Editing a minibinder against 2-pyrone-4,6-dicarboxylate hydrolase

The target is a bacterial 2-pyrone-4,6-dicarboxylate hydrolase.

Target sequence: MLGPVFDAHLHIIDPRFPLIENQGYTPDPYTVSNYLYDVDGLGITGGAVVTASFQGTDQSYLLAALETLGRGWVGVAQLDPECTDEEIVALDEAGVRAMRFNLKRGETDVEMLTTQARRVHELVGWHAELYVDASLLLSLEPILAKLPAVSIDHLGLSTQGLPYLLNLVDRGVRVKATGFGRVDLDIVDTLQQIHRVNPEALLFGTDLPGTRAPRPFSETDIDIISGAVGGDLPAVLDGNARAWYRVP

Starting binder sequence: MKSKREELYEKVEKAALEFFEERGINLEIFVNNSDESPEEFYDDLADAVVDYYIENYGDEESPEFIEEFKEVFYEVLEDMFEKIKEELR

Predicted complex (target, then binder):
Amino acid sequence: MLGPVFDAHLHIIDPRFPLIENQGYTPDPYTVSNYLYDVDGLGITGGAVVTASFQGTDQSYLLAALETLGRGWVGVAQLDPECTDEEIVALDEAGVRAMRFNLKRGETDVEMLTTQARRVHELVGWHAELYVDASLLLSLEPILAKLPAVSIDHLGLSTQGLPYLLNLVDRGVRVKATGFGRVDLDIVDTLQQIHRVNPEALLFGTDLPGTRAPRPFSETDIDIISGAVGGDLPAVLDGNARAWYRVP
Amino acid sequence: MKSKREELYEKVEKAALEFFEERGINLEIFVNNSDESPEEFYDDLADAVVDYYIENYGDEESPEFIEEFKEVFYEVLEDMFEKIKEELR
């Protein structure tokens, strides 16, 4: 039996709340009950419910999911630029801890990204989660230099930008060890290189339900991580993310 | 008396060091993980450094100059990597 696990990247698709079609795609429902059934037995005791492109900026579904999940669970939101400081503080009080920017699906204005990410960090201490191909990171450095706290989704998706991603990891950027069905890279090698640079950088997650992924998460993904990080597996599965999201 | 190639090497080296400092690039990270680095990344890096040079120092944009600059950049980078490897010994 694994020790405690923090799932740093999952999605909830509650049919009570509206969805926005994204690039011709609308996902099937995936409720909190569906999620808890799927992960039963993995030792998951907390996690981060992350916004997806089909949910827009209305975060009411997220708040409902966090209320159902309870203590140990946080949210990662997508916000309208018109969102007020009071709305941001209310989201933080409800358990939101970060903002996500999707540079992979063409949903984010990069100038707006800098403004929003700095604002929420200054106001409530949130980090920015970037869904982006690592090959773009070198060209994005002027923007990234202005961001106080960043994580990169799904190992950065491909290997072309890995050398620069490792430079970012050395400077404190976190990387989600997630979405192994989405990536075009050597997963074990990439995990090892990131972990070698900063043993606090890798954050485990399921990315369930795996919308648009060629294959969804399976328990063998944990075996892959175990092989790459060895005795540091408890940190990668739990401690690294709890520290990053500020969850006891 | 320095050759034309030696003069270019010094210009490329200076531009590379300035670019690395500006972008926060730590070459020790590259060296420690260089065995696995894709060639496509170093081509992107070479393009970025030549663009930096042209923007800040050069008035020449000919394909021939760009090609020669990049060839010299790869030599500069290899020398920097070897120096770092020796220092890590």

All structures and effects on binding described here come from computation, and none has been measured by experiment.

Round 1 changes the binder's arginine 23 to glutamine in helix 1 and glutamate 40 to asparagine in helix 3. What happens to predicted binding is that it falls sharply. In the starting design, Arg23 hydrogen-bonds to the backbone of target Leu138 and lies against target Glu141, while Glu40 rests on target Gln160. The edited binder cannot be placed reliably, so its contacts are unknown. The starting design remains the incumbent.

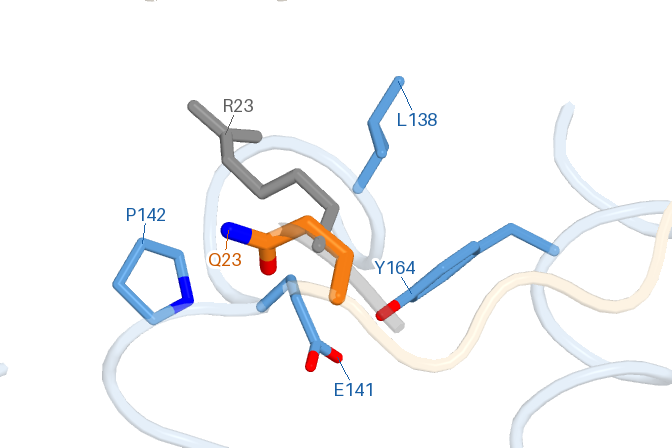
Arginine 23 to glutamine, with the old side chain in gray, the new one in orange, and target Leu138, Glu141, Pro142 and Tyr164 in blue. Only one of the repeated predictions is pictured each time, with dashes for its possible hydrogen bonds; only those that persist from model to model count as bonds in the text.

Round 2 changes arginine 23 to tyrosine and, in helix 3, phenylalanine 41 to tryptophan. The pair seems to diminish predicted affinity greatly. The incumbent's Phe41 sits against target Pro163 and Tyr164, but again no dependable pose emerges for the variant. A bulkier ring might fit poorly there, or the missing arginine might be responsible.

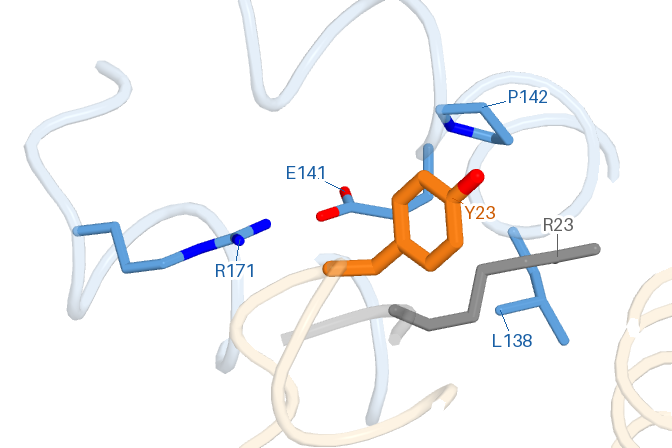
Arginine 23 to tyrosine, with target Leu138, Glu141, Pro142 and Arg171.

Round 3 changes alanine 48 to valine in helix 3 and proline 63 to glutamate in helix 4. In this binder, the edits boost predicted binding. Ala48 has no stable partner, whereas the larger Val48 reaches the nonpolar side chain of target Leu138. Position 63 makes no lasting contact in either form. Elsewhere, binder Arg23 gains a salt bridge to target Glu141, and binder Pro38 leaves target Pro163. Either new contact could contribute, and both edits are carried forward.

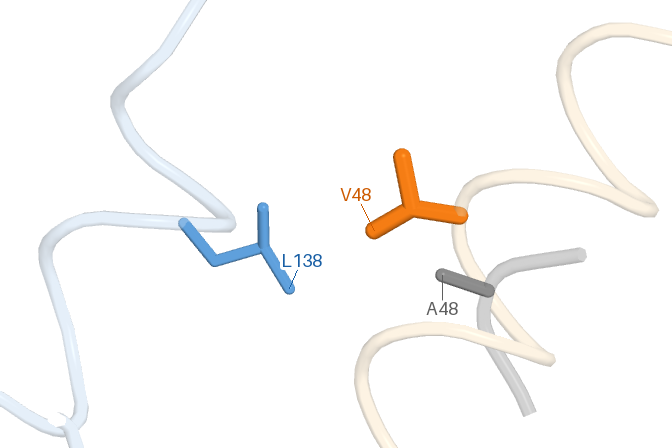
Alanine 48 to valine, with target Leu138.

Round 4 changes arginine 23 to histidine and, in helix 3, aspartate 44 to lysine. Predicted binding goes down steeply. His23 touches target Glu141 and Pro142 and keeps a backbone hydrogen bond to target Arg171, but the salt bridge disappears, as suits a shorter, mostly neutral side chain. Lys44 trades a hydrogen bond to target Gln160 for one to the backbone of target Ser135. The lost charge pair is a plausible cause, though not an isolated one.

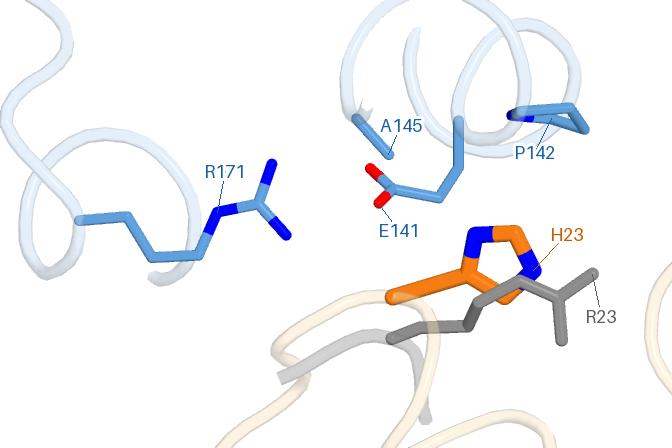
Arginine 23 to histidine, with target Glu141, Pro142, Ala145 and Arg171.

Round 5 changes phenylalanine 30 to methionine in helix 2 and aspartate 44 to asparagine. These edits seem to diminish modelled affinity severely. Phe30 covers target Pro163 and Asn167, while the flexible Met30 only grazes Asn167. Asn44 gives up the bond to target Gln160 and leans on target Leu138. Binder Asn33 picks up Pro163 and Ile29 loses Asn167, suggesting that the packing rearranges without making up for the ring. The incumbent stands.

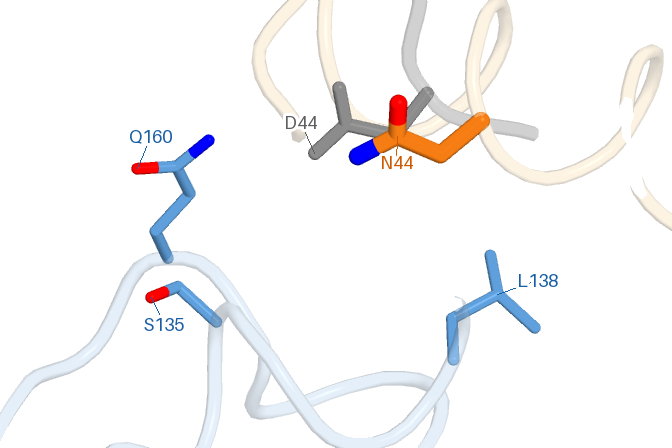
Aspartate 44 to asparagine, with target Ser135, Leu138 and Gln160.

Round 6 changes asparagine 33 to tyrosine and proline 38 to tyrosine, both in the loop between helices 2 and 3. Together they boost computed binding. Like Asn33, Tyr33 hydrogen-bonds to target Gln193, but it also lies against target Pro163 and Leu166. Position 38 shifts from target Thr159 and Gln160 onto Pro163. Tyrosine probably suits this patch because it can cover nonpolar surface while offering a hydroxyl to polar neighbours. Both edits join the incumbent.

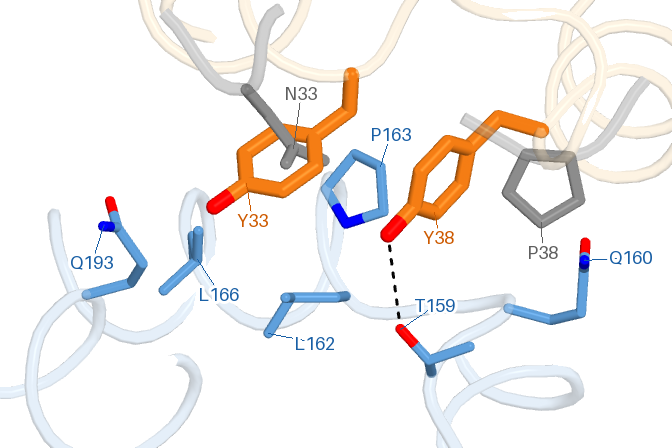
Asparagine 33 to tyrosine and proline 38 to tyrosine, with the old binder overlaid on the new pose beside target Thr159, Gln160, Pro163, Leu166 and Gln193.

Round 7 changes glutamate 40 to proline and aspartate 44 to glutamine. What happens to predicted binding is that it goes up. In the incumbent, Glu40 only brushes target Gln160, and Asp44 hardly reaches target Ser135 and Leu138. Pro40 settles on Gln160, while the longer Gln44 hydrogen-bonds to the Ser135 backbone and rests against Leu138. Binder Gly24 gains a backbone bond to target Asn167, although Ile25 and Ile29 slip off target Tyr164 and Asn167, respectively. A closer fit along helix 3 appears to outweigh those losses, and both edits are kept.

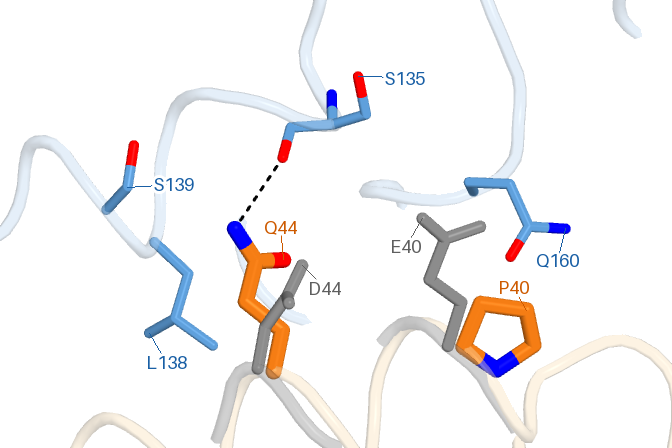
Glutamate 40 to proline and aspartate 44 to glutamine, with target Ser135, Leu138, Ser139 and Gln160.

Round 8 changes valine 31 to alanine in helix 2 and serine 37 to glutamate in the following loop. The pair seems to weaken predicted affinity greatly. Ser37 makes a backbone hydrogen bond to target Gln160, whereas Glu37 lacks it and brings a negative charge near target Asp189. Repulsion is a likely cost. Position 31 has no regular target contact, though shrinking it could disturb the binder's own packing.

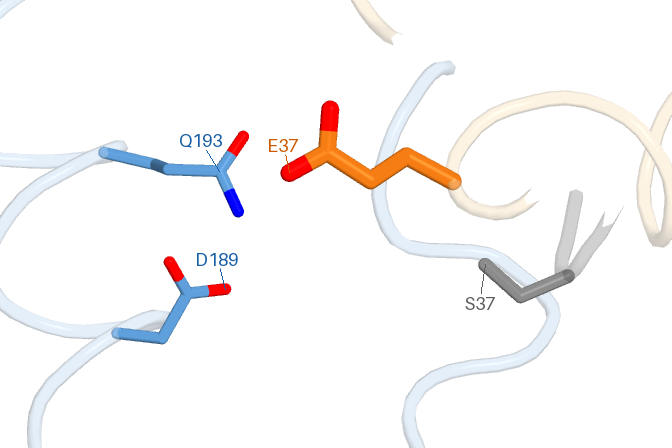
Serine 37 to glutamate, with the old binder overlaid on the new pose beside target Asp189 and Gln193.

Round 9 changes isoleucine 25 to valine, in the loop after helix 1, and proline 40 to alanine. In this binder, the edits reduce predicted binding. Ile25 lightly touches target Tyr164 and Asn167, and the smaller valine grazes only Asn167. Ala40 still meets target Gln160. Such small differences explain little, although proline's rigidity may matter near the start of helix 3.

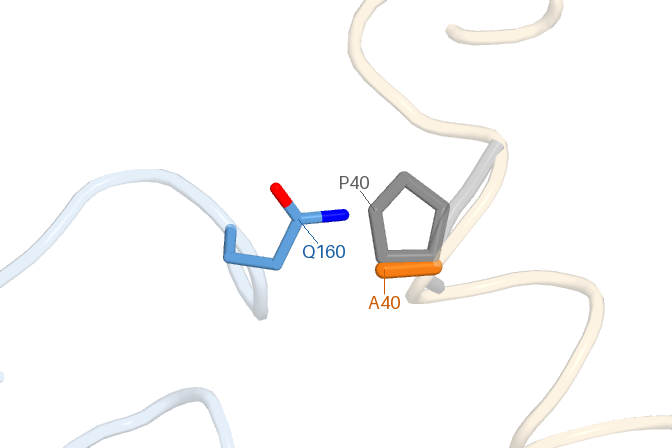
Proline 40 to alanine, with target Gln160.

Round 10 changes lysine 85 to aspartate and leucine 88 to arginine, both in helix 4. Predicted binding essentially stays put. Neither position engages the target before or after, which probably explains why even a charge reversal is tolerated. The incumbent is retained.

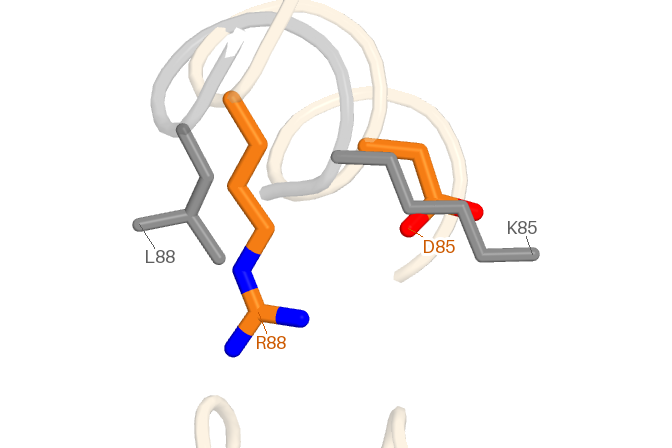
Lysine 85 to aspartate and leucine 88 to arginine, with no target residue near enough to show.

Round 11 changes aspartate 47 to glutamate in helix 3 and serine 62 to threonine in the loop before helix 4. The edits seem to leave modelled affinity about intact. Both are conservative, and neither site holds a target contact. Elsewhere, binder Phe19, Ile29 and Tyr38 gain packing, while Gly24 loses its bond to target Asn167 and Phe30 leaves target Tyr164. These shifts may cancel, and neither edit is adopted.

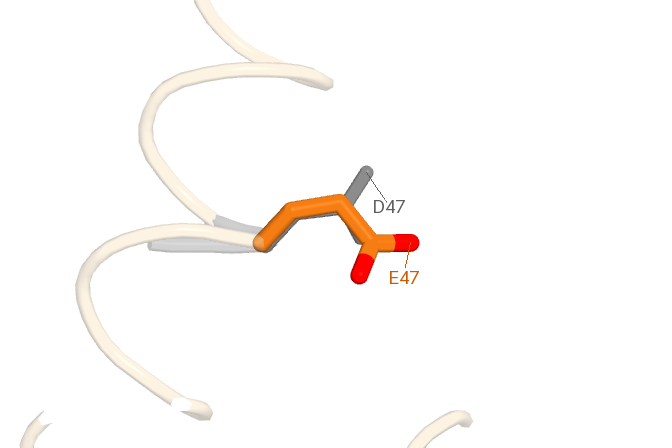
Aspartate 47 to glutamate, with no target residue near enough to show.

Round 12 changes phenylalanine 30 to leucine and phenylalanine 41 to tyrosine. Together they strongly reduce computed binding. Phe30 spans target Pro163, Tyr164 and Asn167, but Leu30 reaches only Pro163. Tyr41 preserves the contacts with target Leu138, Pro163 and Tyr164. The backbone bonds from binder Gly24 and Ser37 also vanish. The contacts point toward the missing ring at position 30, though burying a new hydroxyl at 41 could be costly too.

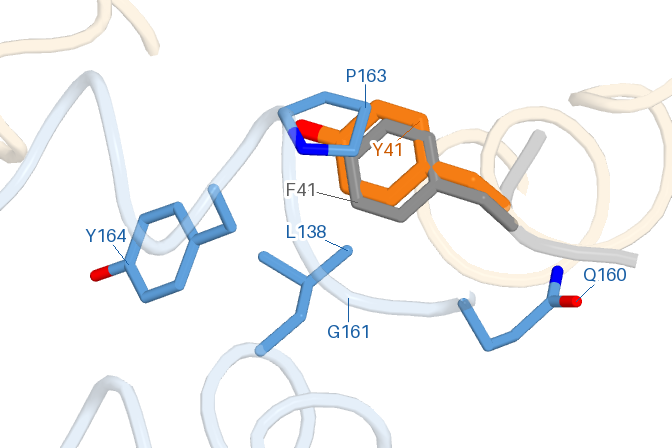
Phenylalanine 41 to tyrosine, with target Leu138, Gln160, Pro163 and Tyr164.

Round 13 changes two loop residues, asparagine 26 to histidine and tyrosine 38 to asparagine. What happens to predicted binding is that it drops a long way. His26 keeps the hydrogen bonds to target Asn167 and Asp170. The incumbent's Tyr38 bonds to target Thr159 and covers target Pro163, whereas the short Asn38 scarcely reaches Pro163. Binder Phe30 also loses target Tyr164, and Ser37 its backbone bond. Removing the tyrosine looks like the more damaging edit.

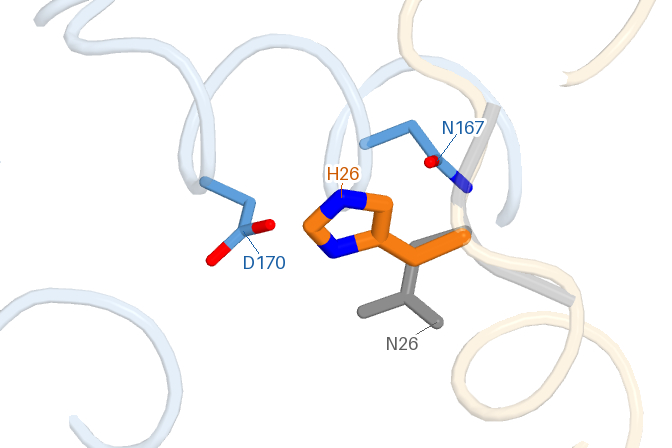
Asparagine 26 to histidine, with target Asn167 and Asp170.

Round 14 changes isoleucine 25 to serine and, in helix 2, isoleucine 29 to leucine. The pair seems to diminish predicted affinity. Ser25 loses the light touch on target Tyr164. Leu29 keeps target Leu166 and Asp170 and adds Asn167 and Val197. However, binder Gly24 and Tyr33 lose their hydrogen bonds, and Phe30 parts from Tyr164. The wider packing apparently fails to repay these losses.

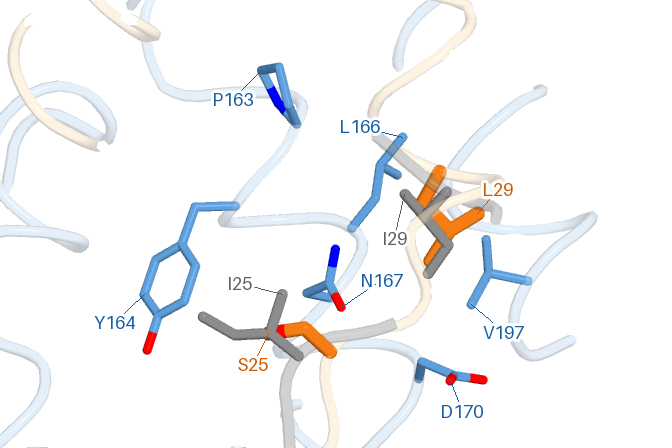
Isoleucine 25 to serine and isoleucine 29 to leucine, with target Tyr164, Leu166, Asn167, Asp170 and Val197.

Round 15 changes glutamine 44 to methionine and leucine 88 to arginine. In this binder, the edits do not appreciably alter predicted binding. Met44 gives up the bond to the backbone of target Ser135 but lies along target Leu138 and Ser139. Binder Ser37 loses its backbone bond, and position 88 remains out of contact. Extra packing may compensate for the lost hydrogen bonding. The incumbent keeps Gln44 and Leu88.

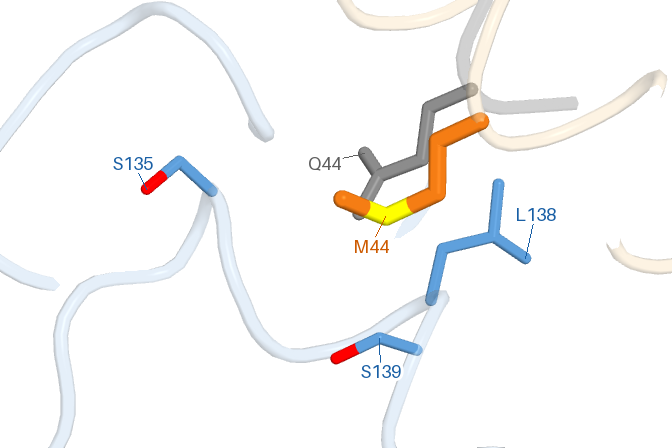
Glutamine 44 to methionine, with target Ser135, Leu138 and Ser139.

Round 16 changes phenylalanine 30 to isoleucine and proline 40 to threonine. Predicted binding goes down sharply. Ile30 holds target Pro163 but loses Tyr164 and Asn167. Thr40 stays against target Gln160, and both it and binder Phe41 gain backbone bonds there, while Gly24 loses its bond and Tyr33 leaves Pro163. As with methionine and leucine, a nonpolar side chain seems unable to stand in for the flat ring at position 30.

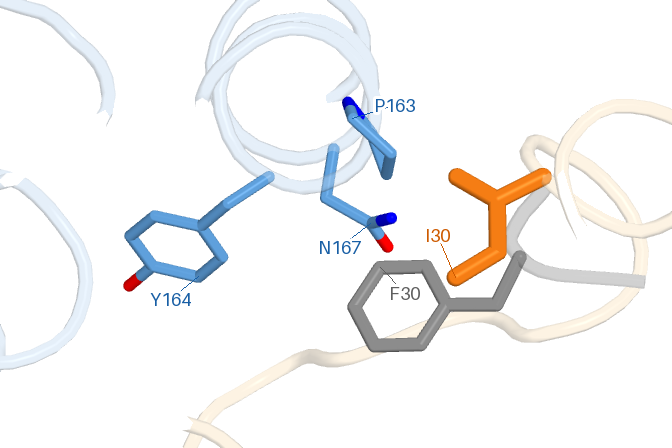
Phenylalanine 30 to isoleucine, with target Pro163, Tyr164 and Asn167.

The best design is the incumbent from round 7, carrying Tyr33, Tyr38, Pro40, Gln44, Val48 and Glu63. Its interface is modelled with confidence, and it is predicted to bind far better than the starting design.

Final binder sequence: MKSKREELYEKVEKAALEFFEERGINLEIFVNYSDESYEPFYDQLADVVVDYYIENYGDEESEEFIEEFKEVFYEVLEDMFEKIKEELR

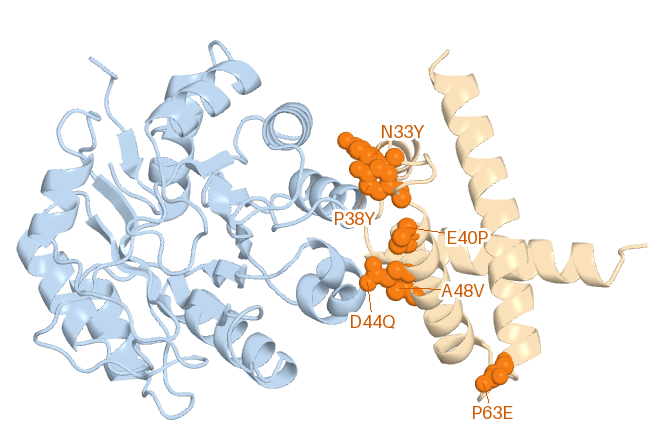
The whole final complex, with the target in pale blue, the binder in pale orange and the side chains that differ from the start as orange spheres.

Because every edit comes with a partner, preferences at single positions are inferences. The predictions chiefly favor aromatic rings around target Pro163: binder Phe30 and Phe41, which also meet target Tyr164, and Tyr33 and Tyr38, which hydrogen-bond to target Gln193 and Thr159. They also favor covering target Leu138 with binder Phe41, Leu45 and a long, neutral glutamine or methionine at 44. Val48 may help, although its Leu138 contact is not a steady feature of the final model.

Around this core, the predictions favor arginine at binder position 23 to pair with target Glu141, isoleucines at 25 and 29, and proline at 40 against target Gln160. The loops appear best left where binder Gly24 and Asn26 can bond to target Asn167, and Ser37 to Gln160. The predictions disfavor replacing Arg23, removing the rings at 30 or 38, shrinking Ile25, and placing a negative charge near target Asp189. The edits tried away from the interface, at binder positions 47, 62, 85 and 88, offer no expected gain.